User: The target is an SMI1/KNR4 family protein from Bacillota: MTIVELEKELNKIGVPKELYSLMIGGFPNEKLCIVKEESWQVYYSERGHKSGLNVFDTEADACEFFLRKMKRYSTI

The starting nanobody is: QLQLVESGGGLVQAGGSMRLSCAASGTSRLFFVGWHRQAPGKQRELVAKIVYGYTYYDDSVKGRFTISRDNTKNTVYLQMNSLKVEDTAVYYCAAQLSLRYLDEYWGQGTQVTVSS

Predicted starting complex, target first:
Amino acid sequence: MTIVELEKELNKIGVPKELYSLMIGGFPNEKLCIVKEESWQVYYSERGHKSGLNVFDTEADACEFFLRKMKRYSTI
Amino acid sequence: QLQLVESGGGLVQAGGSMRLSCAASGTSRLFFVGWHRQAPGKQRELVAKIVYGYTYYDDSVKGRFTISRDNTKNTVYLQMNSLKVEDTAVYYCAAQLSLRYLDEYWGQGTQVTVSS
């Protein structure tokens, strides 16, 4: 699964866009974030603070983890 | 800590209506709220939820059940219409306070029994 496929799937299942940030980085408020730095990172961001950091070697593993966490919040 | 207390369950005839309430205490914010049910011998299943103002319903209850909440009373409701015997279950309220923690808070449940 790629970032493009992840975004399409999140939209398809109706996860509110207010809950996540894909490949933007920084410290958005109250969002689950996925970024590529030295490695793939998934973390929860509260303005100026990261928490629950998970690190992955591959895009596929990071995207699959991200989707698994967000499926609960689908609205379709 | 967040505490959830369900009420409004009981015995109702098929075709009837019932409204469940879930009172939340210990916080004024509920990020994610939902109703689940567990029938005898079955796994617990999601019935309806509110996520960031958006609603979702399981196909088995669409058009019959309505989830809502009153933020001033910190209470979540499930309006159940056109009840069927298959709706008989213990109904549980569940909530989360934020995406930061995946901890899910559950009420003790309220029995709904639909008789033919």

Where do they meet?

Advisor: The site centres on the target's loop residues Arg72 and Tyr73 and extends to Pro16, helical Glu18 and Leu19, and strand residues Glu30 and Tyr44. Numbering is sequential along each chain, with no antibody scheme. Every structure and binding effect here comes from computation rather than experiment.

User: In the binder, CDR2 Val51 touches target Pro16 and Tyr73, while CDR3 Leu102 only grazes the site. Is V51F+L102Y an improvement?

Advisor: Yes, a large predicted improvement, and this design becomes the parent sequence. Phe51 also reaches target Leu19, while Tyr102 lies against Lys69 and Arg72, its backbone hydrogen-bonding to the latter. The rings probably fill spare room, though their contributions cannot be separated.

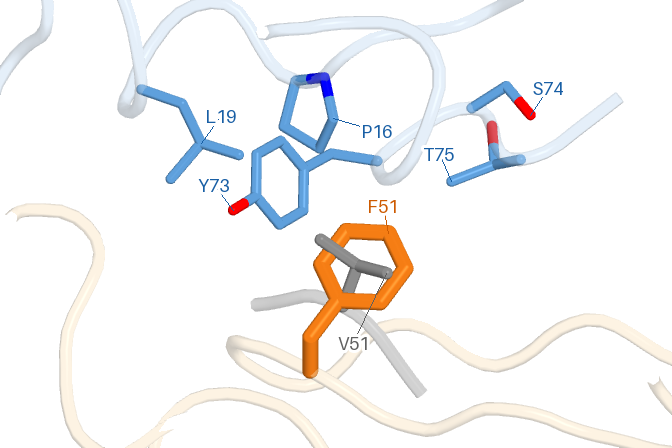
V51F beside target Pro16, Leu19 and Tyr73, with the old side chain gray, the new orange and the target blue. In every panel, a dashed line is a polar contact in that particular model; the text follows the consensus of the predictions, so the two can differ.

User: CDR3 Gln96 hydrogen-bonds to target Arg72 and Tyr73, and Tyr102 rests on Lys69 and Arg72. Does Q96Y+Y102E give the target a stronger partner?

Advisor: No, it is predicted to be much weaker. Tyr96 keeps target Arg72 but loses Tyr73, and Glu102 makes no lasting contact. Either loss could be responsible.

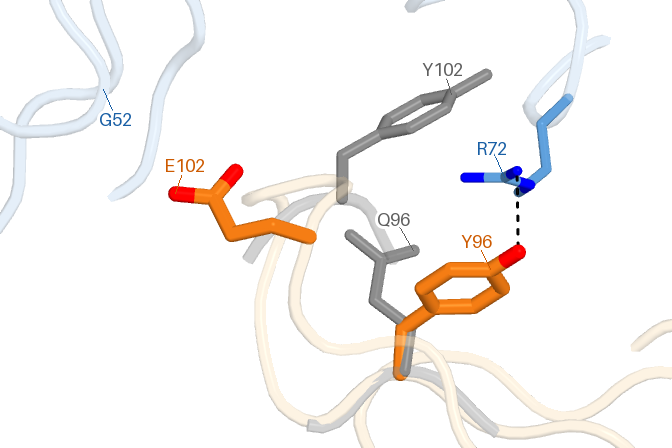
Q96Y+Y102E near target Gly52 and Arg72, with the old binder overlaid on the new pose.

User: CDR1 Phe31 sits against target Leu19 and Tyr73. Does F31M make the binder stickier?

Advisor: No, far less sticky in the prediction. No reliable bound arrangement emerges, but a flexible chain may be a poor replacement for a flat ring here.

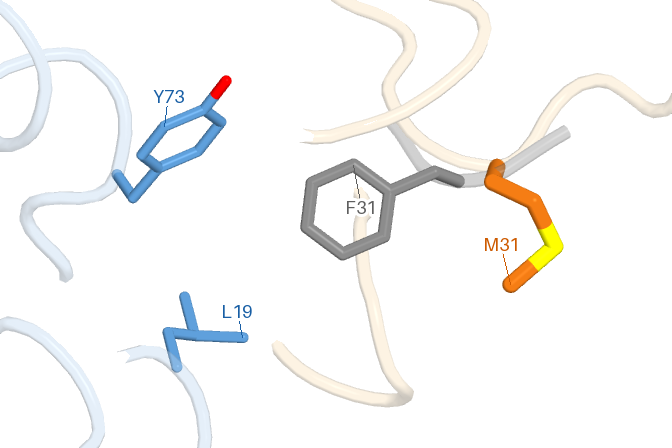
F31M with target Leu19 and Tyr73.

User: Its neighbour Phe32 lies on target Arg72 and Tyr73. How does F32E affect the bound state?

Advisor: The modelled bound state is strongly destabilised, and the binder's placement is uncertain. Any attraction to target Arg72 apparently cannot repay the lost ring packing.

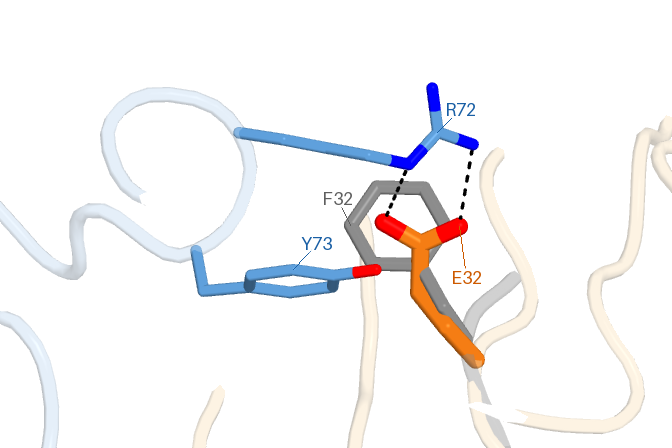
F32E with target Arg72 and Tyr73.

User: CDR2 Lys49 hydrogen-bonds to the target backbone at Arg72 and Ser74, and to the Ser74 side chain. Characterise the effect of K49Y.

Advisor: Very unfavourable: predicted binding suffers, with no dependable structure. A bulky phenol probably cannot reproduce the bonds of lysine's amino group.

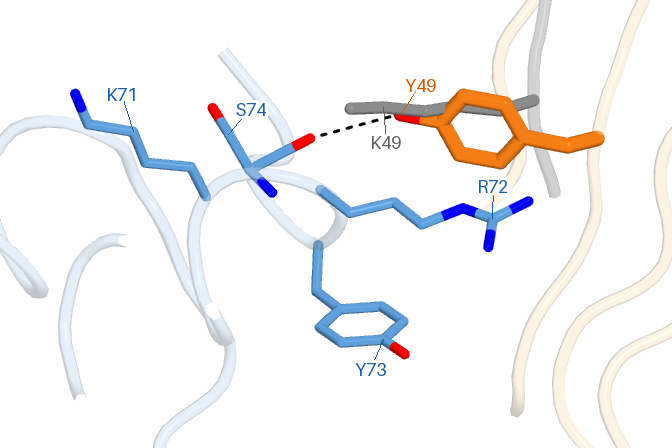
K49Y with target Arg72, Tyr73 and Ser74.

User: CDR3 Glu104 leans on target Arg72 and forms a salt bridge with it. Does E104L improve on the parent sequence?

Advisor: Yes, it is a predicted improvement and is carried forward. Leu104 still touches target Arg72, without the salt bridge, while binder Phe51 slips off Leu19. The contacts do not explain the gain, though leucine may suit the hydrocarbon part of arginine.

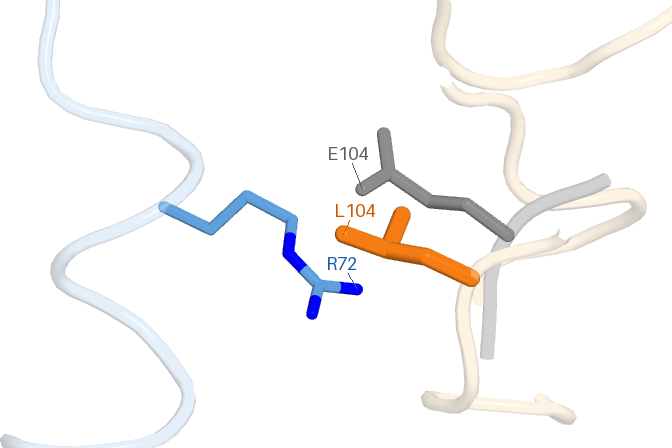
E104L with target Arg72.

User: CDR3 Leu99 nestles among target Leu19, Lys31, Tyr44 and Tyr73. Does L99N make a stronger partner?

Advisor: No, a much weaker one is predicted. Asn99 keeps only target Tyr44, and binder Phe31 loses target Leu19. A polar amide probably fits this largely nonpolar pocket badly.

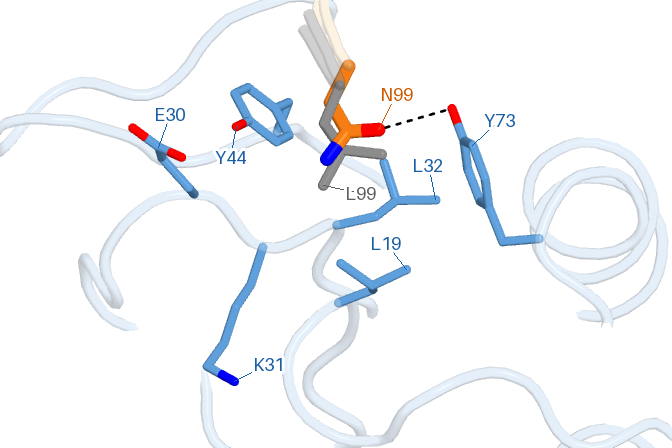
L99N among target Leu19, Lys31, Tyr44 and Tyr73.

User: CDR2 Tyr52 touches target Glu18. Does Y52K make the binder stickier?

Advisor: Yes, it is computed to be stickier, and the substitution joins the parent sequence. Lys52 keeps that contact and forms salt bridges with target Glu18 and Glu30, so complementary charge is the likely reason.

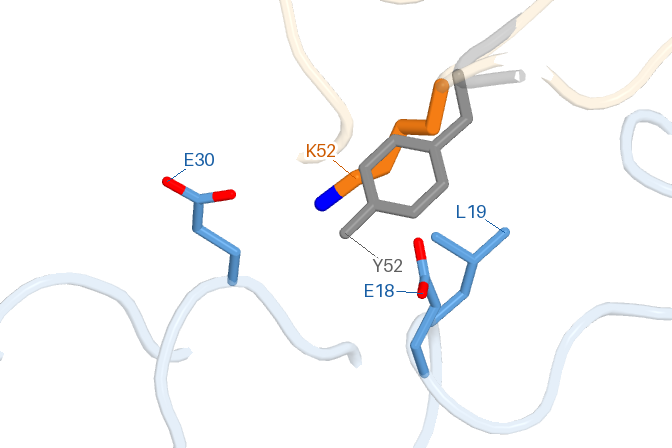
Y52K with target Glu18, Leu19 and Glu30.

User: CDR3 Arg100 lies on target Tyr44 and hydrogen-bonds to Ser51, while Leu104 touches target Arg72. What does R100Y+L104R do to the bound state?

Advisor: It is greatly destabilised in the model. Tyr100 meets target Leu32, Tyr44 and Gly52, but the Ser51 bond goes, and Arg104 puts positive charge beside target Arg72. Repulsion is plausible, although neither substitution is tested alone.

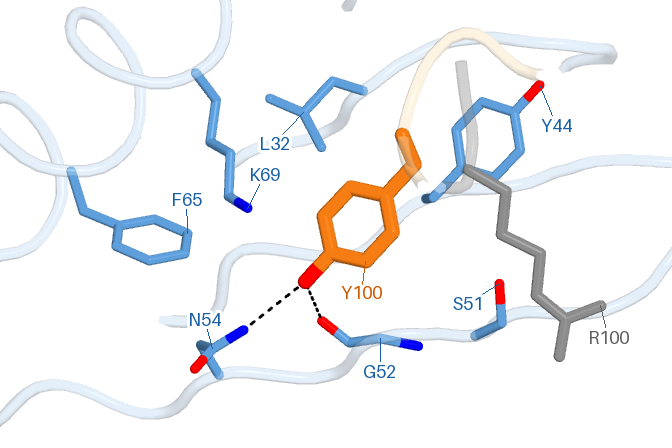
R100Y with target Leu32, Tyr44, Ser51 and Gly52.

User: In the current parent sequence, Phe51 covers target Pro16, Leu19 and Tyr73. Characterise the effect of F51Y.

Advisor: Unfavourable: predicted binding suffers. Tyr51 only brushes target Glu18 and Leu19, and binder Lys49 loses a bond to Ser74. The added hydroxyl may keep the ring from settling on this nonpolar patch.

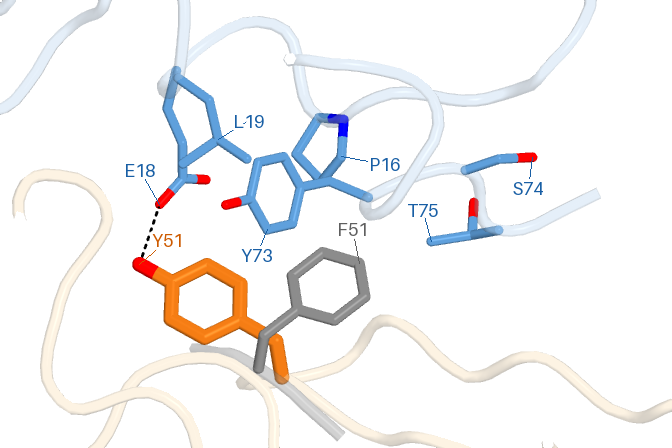
F51Y with target Pro16, Glu18, Leu19 and Tyr73.

User: CDR2 Thr55 has no persistent target contact, and Leu99 fills the pocket by target Tyr44 and Tyr73. Is T55P+L99Y an improvement?

Advisor: No, a large predicted step backward, with no trustworthy placement. Tyrosine may crowd the pocket, or proline may distort CDR2.

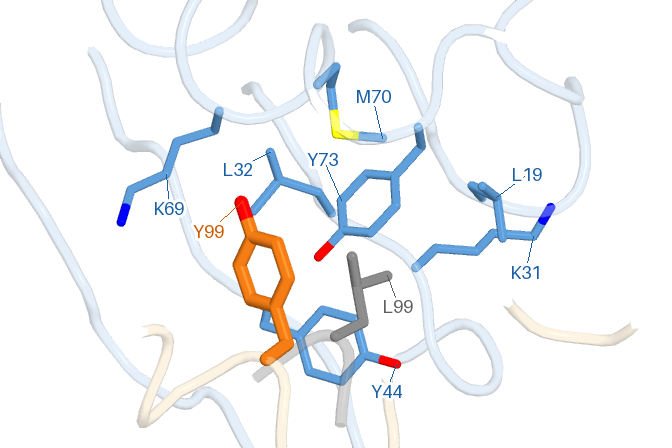
L99Y among target Leu19, Lys31, Tyr44 and Tyr73.

User: Phe51 spans target Pro16, Leu19 and Tyr73, and Tyr102 rests on target Lys69 and Arg72. Does F51I+Y102Q give a stronger partner?

Advisor: No, a weaker one is expected. Ile51 reaches only target Tyr73. Gln102 adds hydrogen bonds to target Tyr73 and the Lys69 backbone, but these seemingly fail to offset the reduced packing.

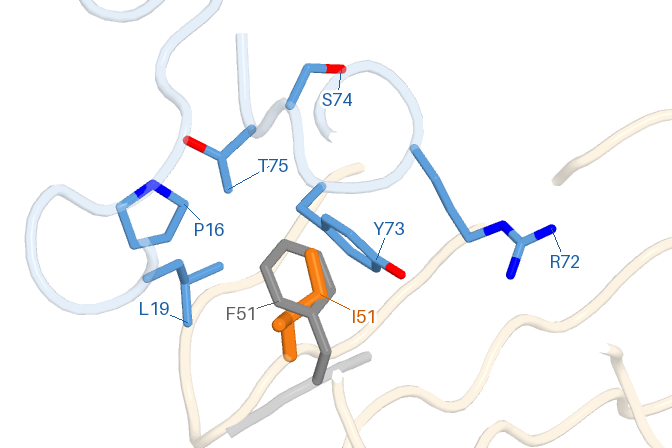
F51I with target Pro16, Leu19 and Tyr73.

User: Leu99 occupies its pocket, and Arg100 contacts target Tyr44 and Ser51. Does L99D+R100L make the binder stickier?

Advisor: No, it is predicted to be far less sticky. Asp99 hydrogen-bonds to target Tyr44 but loses the other pocket contacts and sits near Glu30 and Glu46, which probably repel it. Leu100 touches target Tyr44 and Ser51 without the hydrogen bond, and may share the blame.

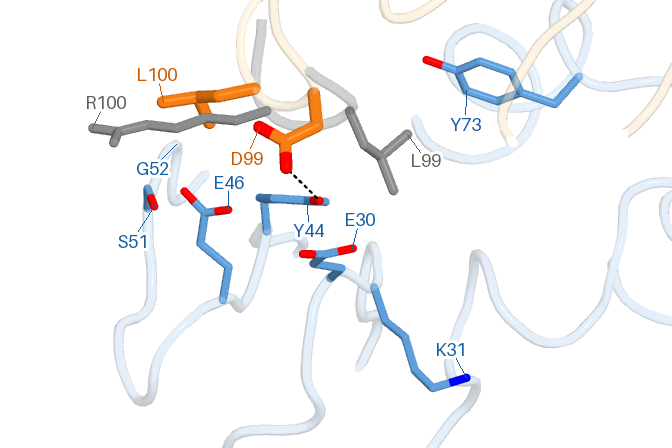
L99D+R100L with target Glu30, Tyr44, Glu46 and Ser51.

User: Phe32 still lies on target Arg72 and Tyr73. How does F32G affect the bound state?

Advisor: The computed bound state is sharply destabilised, with no clear geometry. Glycine removes the packing surface and may also loosen CDR1.

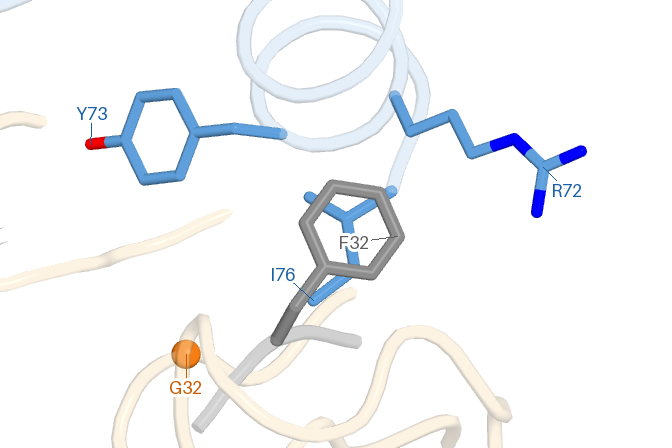
F32G with target Arg72, Tyr73 and Ile76.

User: Characterise the effect of F32Q, which replaces the same ring.

Advisor: Strongly unfavourable for predicted binding. Gln32 touches target Tyr73 but not Arg72, and binder Lys49 and Gln96 lose hydrogen bonds to that loop. The ring may help hold those partners in register.

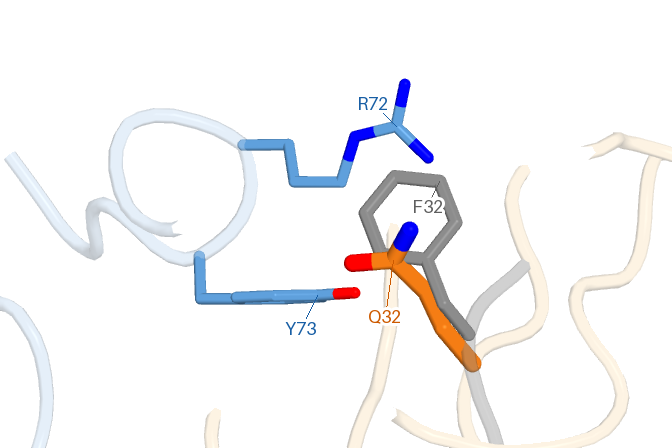
F32Q with target Arg72 and Tyr73.

User: At that same contact, is F32V an improvement?

Advisor: No, the prediction is a large step backward, without a convincing complex. Being nonpolar seems insufficient, and the ring's size and shape probably matter.

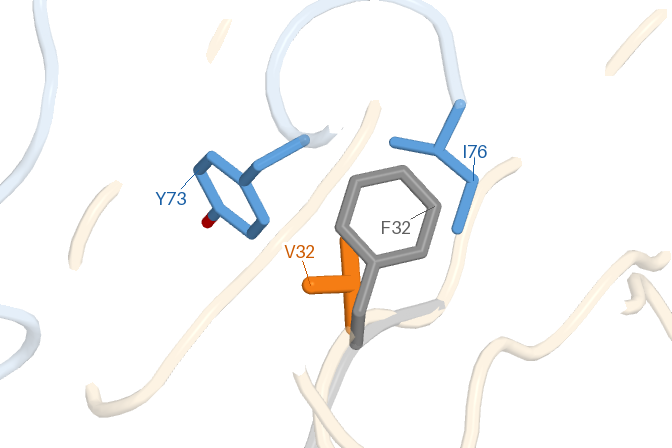
F32V near target Tyr73 and Ile76, with the old binder overlaid on the new pose.

User: Lys49 bonds to target Arg72 and Ser74, and Arg100 contacts target Tyr44 and Ser51. Does K49T+R100I make a stronger partner?

Advisor: No, a much weaker one in the model. Thr49, probably too short, makes no sustained contact. Ile100 keeps target Tyr44 but loses the Ser51 bond, so either substitution could contribute.

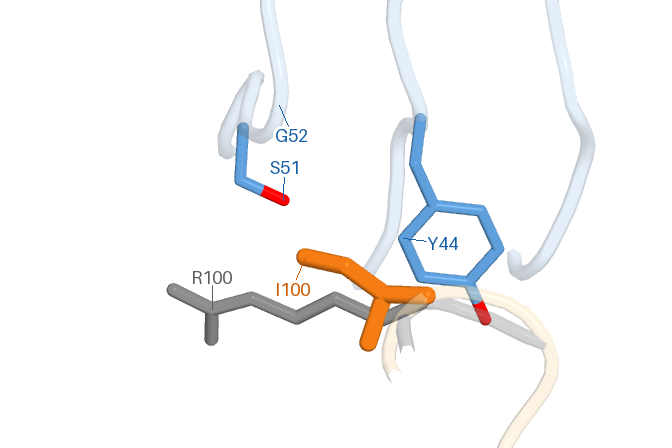
R100I with target Tyr44, Ser51 and Gly52.

User: Which design ranks highest?

Advisor: V51F+Y52K+L102Y+E104L, which has a confidently modelled interface and is predicted to bind far better than the starting nanobody.

Its sequence is: QLQLVESGGGLVQAGGSMRLSCAASGTSRLFFVGWHRQAPGKQRELVAKIFKGYTYYDDSVKGRFTISRDNTKNTVYLQMNSLKVEDTAVYYCAAQLSLRYYDLYWGQGTQVTVSS

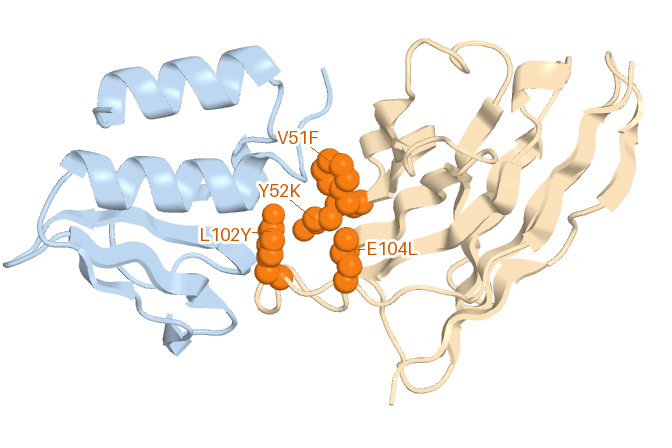
The final complex, with the target pale blue, the binder pale orange and side chains that differ from the start as orange spheres.

User: What does this target want from a binder?

Advisor: The predictions favour nonpolar packing around target Tyr73 and Leu19, supplied by phenylalanines at binder positions 31, 32 and 51 and leucine at 99. Binder Lys49 and Gln96 add hydrogen bonds to the target loop from Arg72 to Ser74.

Around that core, they favour lysine at 52 facing target Glu18 and Glu30, and leucine over glutamate at 104 beside target Arg72. They also favour keeping binder Gln96, Arg100 and Tyr102, though that evidence comes only from paired substitutions.

They argue against removing the core rings, adding a hydroxyl at 51, putting polar groups at 99 or replacing Lys49, and more tentatively against placing like charges near target Arg72, Glu30 or Glu46.